Biochemist: A lone tyrosine sits on one strand of our target, a TIGR03067 domain-containing protein from Longimicrobium, possibly just one domain of it. The binder is a nanobody, and we number sequentially along each chain, with no antibody scheme.

Target: MPDRASAMLRALAGNWRLDPARPELEAVFGDVALTITPGGEVLYAMRDGSAAVELHAVVVIENGRAWMDAGGGEMSPLVLTDDGFLLMDEGEAQAAFVRAR

Starting nanobody: QVQLQESGGGLVQPGGSLRLSCAASGFTSSIRAYGWFRQAPGKEREFVAASMRFPRSTNYADSVKGRFTISTDNAKNTVYLQMNSLNSGDTAVYYCAAARRLSDEYTSPSDYDYWGQGTQVTVSS

Predicted structure:
């Protein structure tokens, strides 16, 4: 049987963009895209006007829960919903992503 | 706009600990980073720590890694700097800063749009 952590990583893997049906998210998070590998490597790409930044992070799986760890000890909870949204909790705001294609 | 107010500075013995607070008010929902900087007499303002959002991450000056911890309480719009194992080199005015702009590392004062008035930390026996 596949390991649950590996199954969770495979489910998260892919290309993601902010939900275009919720334009208010871009006002808070900027123009954001994620690429997640099956191994849990994350490329977090942000644009804001002419500025562009890429962050490298990892997915951490513990006790059946997922987080994005971009360093420094604080992590953002990740939830993949049954209807295919990837939610990233940033405290007072929550980013919602859909698969890009 | 955004207003920042530091508190928690004071006199502390070497080896001691101190926790600084920075209360943020105004339009804070799109702040991308909070930072702590410090300035000792006769020296330039230097980076101490940054807490970035979207996604959450942190950055520290080498001189404070392992001793200082930046954290946030989003419900209170407050940023903290926990300072442990203090020494005389940590004596300075500490400034809180906030950035709305996108930056790679948030280690430069020019990355930040808003500044507090500063709080004095003095480490002496």
């Amino acid at each position: 049987m596949p390991d649950r952590a590996s199954a969770m990583l495979r489910a998260l893997a892919g290309n993601w963009r902010l939900d275009p049906a919720r334009p208010e998210l871009e006002a808070v998070f900027g123009d954001v895209a994620l690429t997640i590998t099956p191994g849990g490597e994350v490329l977090y790409a942000m644009r804001d006007g002419s500025a562009a930044v890429e962050l490298h992070a990892v997915v951490v799986i513990e006790n059946g829960r997922a987080w994005m760890d971009a360093g420094g000890g604080e992590m953002s909870p990740l939830v993949l919903t049954d209807d295919g949204f990837l939610l990233m909790d940033e405290g007072e705001a929550q980013a919602a992503f859909v698969r890009a294609r | 706009q955004v207003q920042l107010q530091e508190s928690g500075g004071g006199l502390v013995q070497p080896g001691g600990s101190l926790r600084l607070s920075c209360a943020a008010s105004g339009f804070t929902s799109s702040i991308r980073a909070y930072g702590w900087f410090r300035q000792a007499p006769g020296k330039e303002r230097e980076f101490v720590a940054a807490s970035m959002r979207f996604p959450r991450s942190t950055n520290y000056a080498d001189s404070v890694k392992g001793r200082f911890t930046i954290s946030t309480d989003n419900a209170k719009n407050t940023v903290y700097l926990q300072m442990n194992s203090l020494n005389s080199g940590d004596t300075a005015v500490y400034y809180c800063a906030a950035a709305r702009r996108l930056s790679d590392e948030y280690t430069s004062p020019s990355d930040y749009d808003y500044w507090g008035q500063g709080t004095q930390v003095t480490v002496s026996s």

Structural biologist: Every structure here is modelled, and every verdict on binding is a prediction drawn from a modelled interface, not a measurement. Each trial makes one edit to the reference, the best design so far. At first that is the starting nanobody, which has no reliable placement on the target.

Biochemist: What does T58N do in the binder's CDR2?

Structural biologist: It ranks about the same. One small polar side chain replaces another, and neither version docks convincingly. The reference keeps T58.

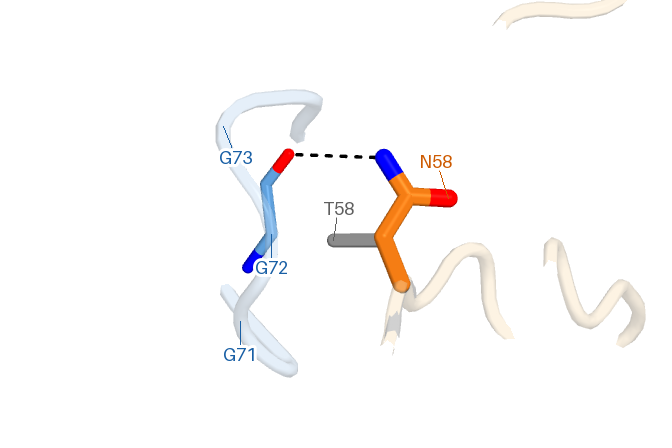
T58N near target G71, G72 and G73, with the old side chain gray, the new one orange and target residues blue. These views use one predicted model apiece and draw its polar contacts as dashes; some don't hold up in repeat predictions, and the text doesn't count them.

Biochemist: And L102Y, in CDR3?

Structural biologist: That is predicted to bind worse, so L102 stays. Tyrosine is larger and more polar than leucine, but with both poses uncertain, no contact explains the result.

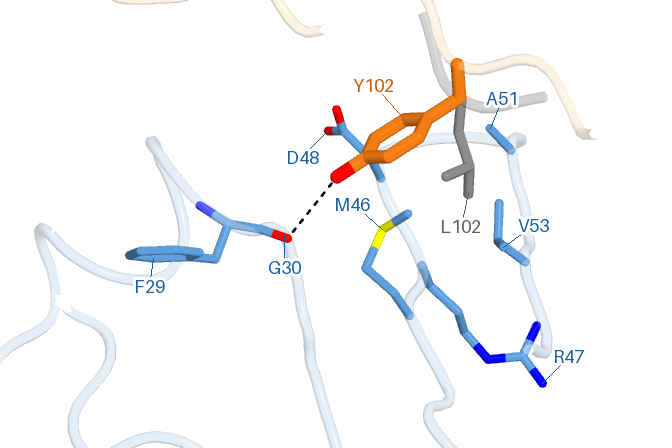
L102Y with target M46, R47, D48, A51 and V53.

Biochemist: What about R53L, in CDR2?

Structural biologist: A predicted loss, and it is dropped. Leucine removes a positive charge, which might matter against an acidic target, though there is still no dependable pose to check.

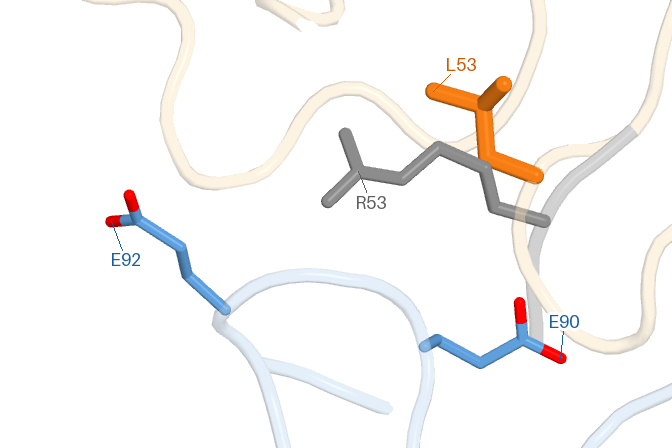
R53L with target E90 and E92.

Biochemist: How does R32F fare in CDR1?

Structural biologist: It ranks worse, and R32 remains. An aromatic ring replaces a flexible, charged side chain without settling the placement, so the cause is unclear.

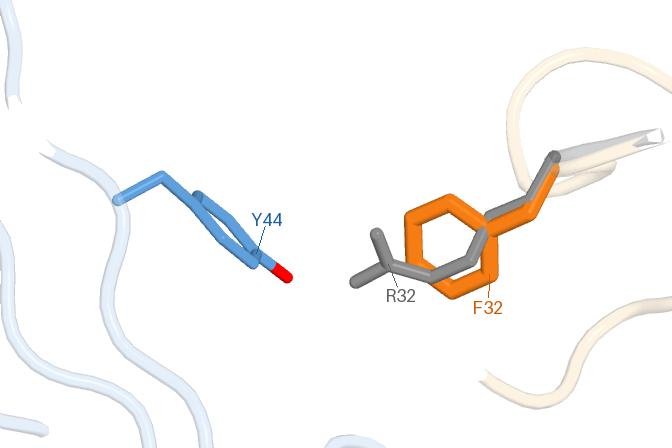
R32F near target Y44, with the old binder laid onto the new pose.

Biochemist: What happens with S57A, in CDR2?

Structural biologist: It is predicted to bind better and becomes the reference. A credible pose now appears, with the binder's A57 resting against target A70 in a loop. Removing the serine hydroxyl leaves a methyl group, which plausibly suits that small nonpolar neighbor.

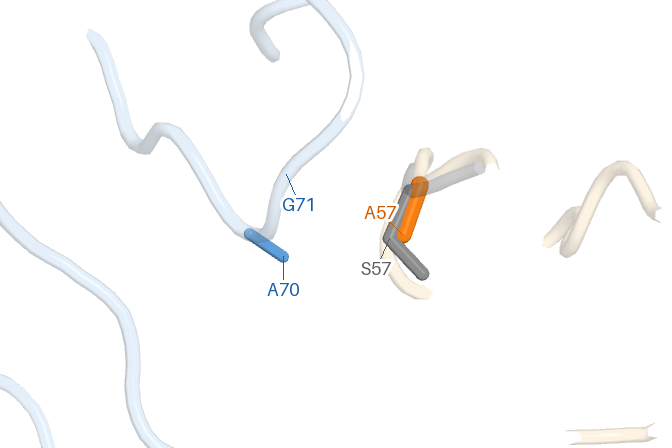
S57A beside target A70 and G71.

Biochemist: With A57 in place, what does R53S do?

Structural biologist: It ranks far worse and is discarded. In the reference, the binder's R53 forms a salt bridge with target E92. Serine has neither the reach nor the charge for that, and the pose becomes unreliable. The bridge may contribute, but this trial cannot separate it from the arginine's other roles.

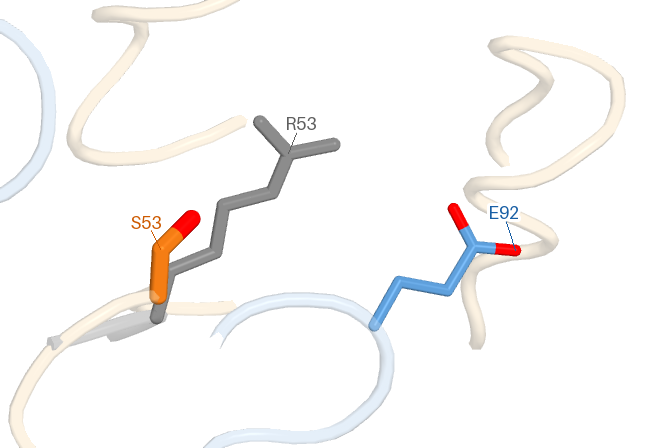
R53S near target E92.

Biochemist: And R56Q, in the same loop?

Structural biologist: A large predicted loss, so R56 stays. This arginine lies against target E74 and E90, forms a salt bridge with E90, and has hydrogen bonds to it involving the backbone. With glutamine, the model no longer places the binder dependably. I infer that these acidic surroundings favor a long, positive side chain.

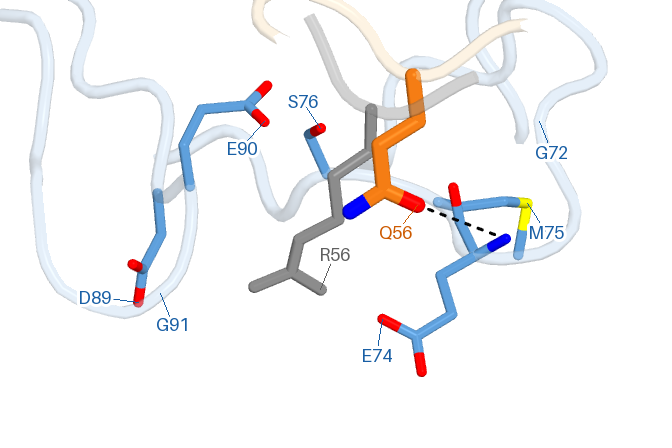
R56Q with target G72, E74, D89 and E90.

Biochemist: What does T58L give?

Structural biologist: The ranking is essentially unchanged, and the reference stands. The binder's T58 has a backbone-to-backbone hydrogen bond with target G71 and another bond to the backbone of G72. Leucine keeps the first and trades the second for packing against G72 and E74, while the binder's F54 gains a backbone hydrogen bond to target Y44. These changes may simply cancel.

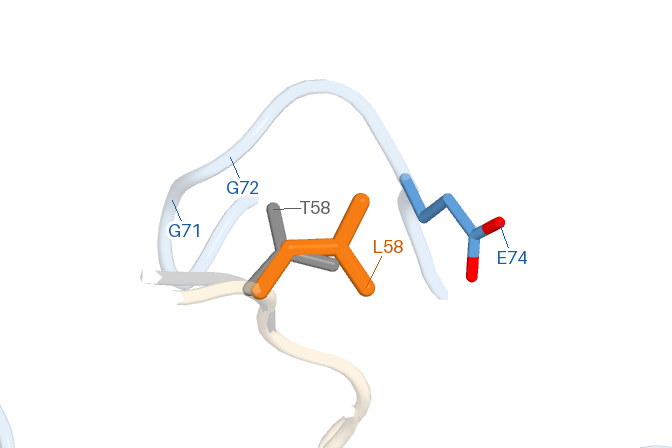
T58L with target G71, G72 and E74.

Biochemist: How about F54Y, also in CDR2?

Structural biologist: A predicted gain, and it carries forward. Both rings nestle against target V28 and F29 in a helix, and E90, E92 and A93 in a loop. Tyrosine adds a hydrogen bond to E92, so it probably suits this boundary between greasy and acidic surfaces. The binder's framework N74 also gains a hydrogen bond to E92, while its R53 loses the salt bridge there.

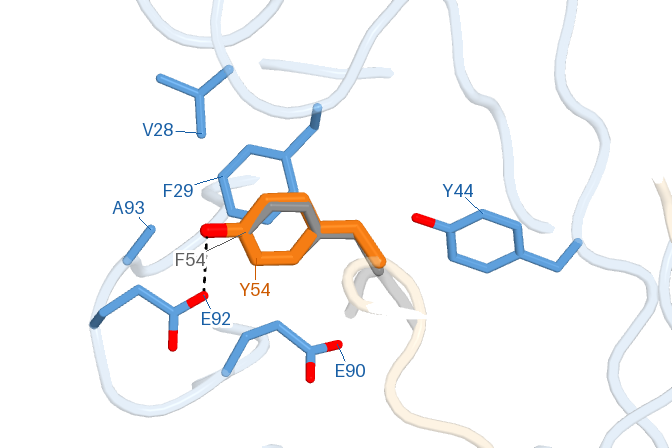
F54Y with target V28, F29, E90, E92 and A93.

Biochemist: What does T58A do on that background?

Structural biologist: It ranks better and joins the reference. Threonine has its hydrogen bonds with target G71 and G72 and here also touches E74, whereas alanine only grazes the two glycines. The contacts don't explain the gain. Perhaps a smaller side chain lets the neighboring residues settle.

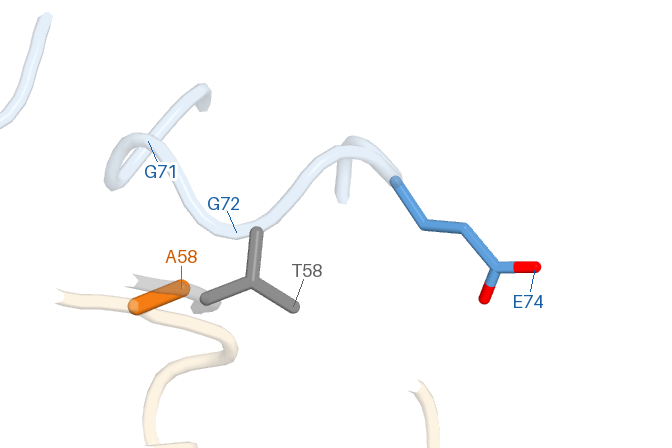
T58A with target G71, G72 and E74.

Biochemist: And R32Q, in CDR1?

Structural biologist: That is predicted to bind worse, so the arginine stays. R32 forms a salt bridge with target D48, while glutamine finds no lasting partner. Elsewhere, the binder's L102 loses target A51 and its R56 loses a bond to the E90 backbone. The binder's R53 regains its bridge to E92, and some new packing appears, evidently without compensating. A need for positive charge would fit both this edit and R32F.

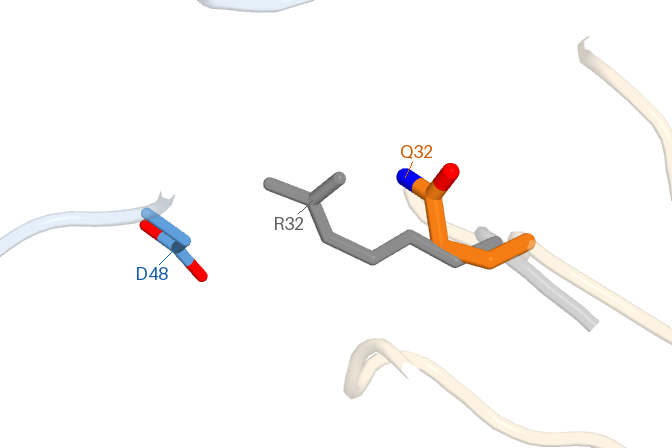
R32Q near target D48.

Biochemist: What comes of M52W, in CDR2?

Structural biologist: The design ranks better, and W52 enters the reference. Methionine touches target M46 and L55, both on strands, while tryptophan touches only L55. A broad, stiff ring might cover that leucine well or brace the binder's loop, but the contacts alone don't account for the improvement.

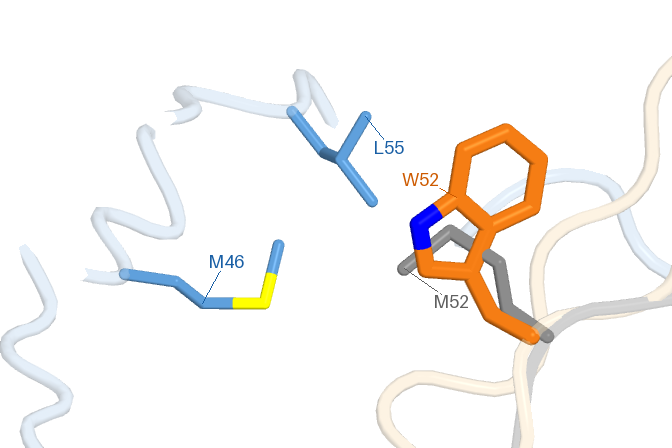
M52W with target M46 and L55.

Biochemist: What about P55L in the binder's CDR2?

Structural biologist: It is predicted to bind far worse, and we keep the proline. P55 fits against target Y44, M46, L55 and A70. Leucine retains only Y44 of these and reaches toward E90. The binder's Y54 loses its E90 packing and E92 hydrogen bond, its R56 rearranges its hydrogen bonds, and its D73 comes near the like-charged target E92. Proline's compact ring probably both fits the hydrophobic patch and holds the loop in shape.

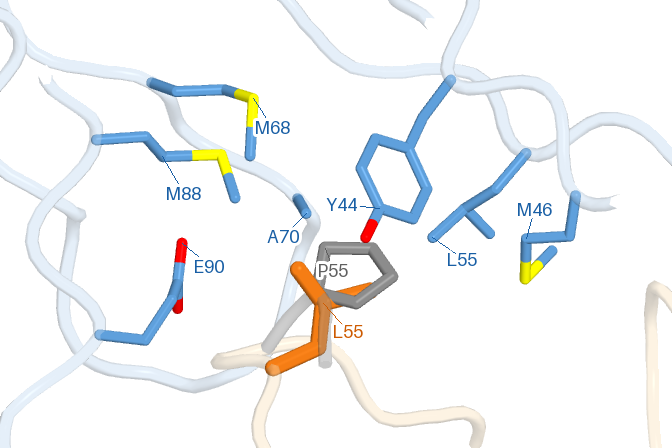
P55L with target Y44, M46, L55, A70 and E90.

Biochemist: How does R53H do?

Structural biologist: It ranks far worse and is set aside. Neither arginine nor histidine holds a persistent target contact here, so the E92 bridge cannot be the whole explanation for this position. With histidine, the binder's P55 exchanges target M46 for M68, and its R56 loses the backbone pairing with G72 while gaining bonds to M75 and E90. The arginine may support the loop's shape or supply a useful overall charge.

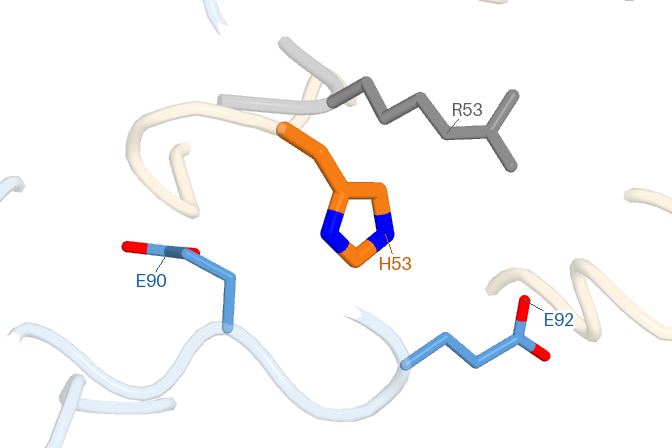
R53H near target E90 and E92.

Biochemist: And A57I?

Structural biologist: The predicted loss is large, so A57 remains. Isoleucine still touches target A70, but the binder's P55 loses M46 and A70, and its R56 loses the backbone bond with G72. The binder's Y54 picks up target A93. The branched side chain seems to push its neighbors out of place. Taken with serine, this suggests a spot for something both small and nonpolar.

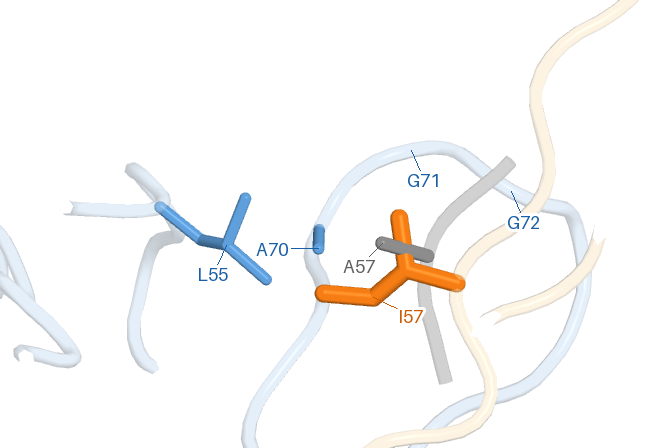
A57I with target L55, A70, G71 and G72.

Biochemist: What does P55D do?

Structural biologist: It ranks far worse, leaving the reference unchanged. Proline's contacts with target Y44, M46, L55 and A70 give way to an uncertain pose. A carboxylate is likely unwelcome on that patch, but since leucine also loses heavily, proline's shape probably matters beyond its being nonpolar.

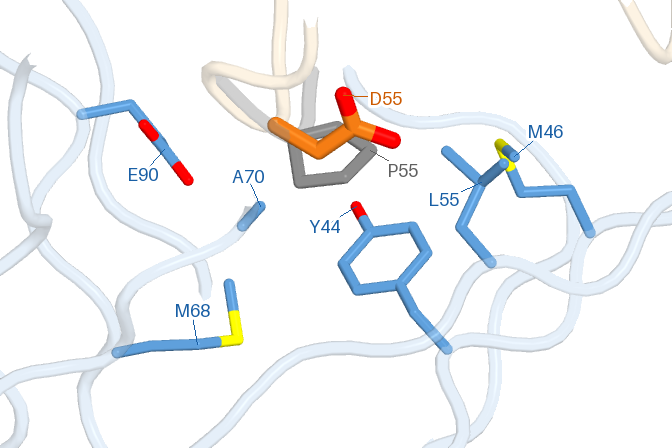
P55D with target Y44, M46, L55 and A70, the variant laid onto the earlier design's pose.

Biochemist: Which design comes out best overall?

Structural biologist: The one carrying M52W, F54Y, S57A and T58A, all in CDR2. It is predicted to bind far better than the start, and its modelled interface is confident.

Final nanobody: QVQLQESGGGLVQPGGSLRLSCAASGFTSSIRAYGWFRQAPGKEREFVAASWRYPRAANYADSVKGRFTISTDNAKNTVYLQMNSLNSGDTAVYYCAAARRLSDEYTSPSDYDYWGQGTQVTVSS

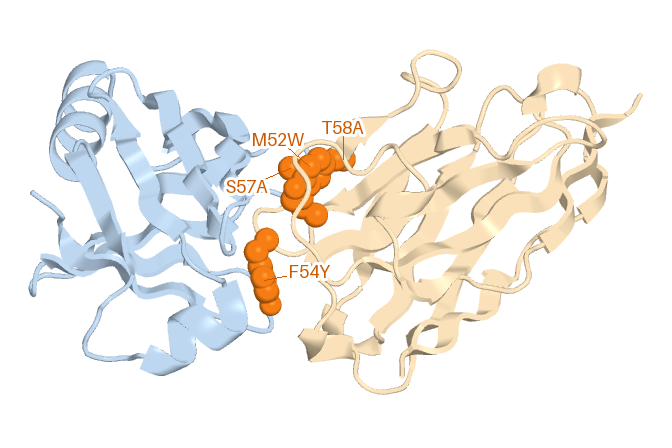
The whole final complex, with the target pale blue, the binder pale orange and side chains that differ from the start as orange spheres.

Biochemist: So what does this target want from a binder?

Structural biologist: The predictions favor a CDR2 that fits a hydrophobic patch and answers the acids around it. That means proline at binder position 55 against target Y44, M46, L55 and A70, tryptophan at 52 over target L55, and alanine at 57 beside target A70. Tyrosine at binder position 54 meets target F29 and E90 and hydrogen-bonds to E92. Arginine at 56 forms salt bridges with target E74 and E90 and pairs its backbone with G72.

Outside CDR2, they favor keeping the binder's R32 opposite target D48, and its L102 against target M46, R47, D48, A51 and V53. Framework N74 also rests on target E92. Arginine at binder position 53 and alanine at 58 are preferred too, though direct contacts don't explain why.

They argue against replacing the binder's arginines at 32, 53 or 56 or its proline at 55, against a hydroxyl or branched bulk at 57, and, more tentatively, against tyrosine at 102.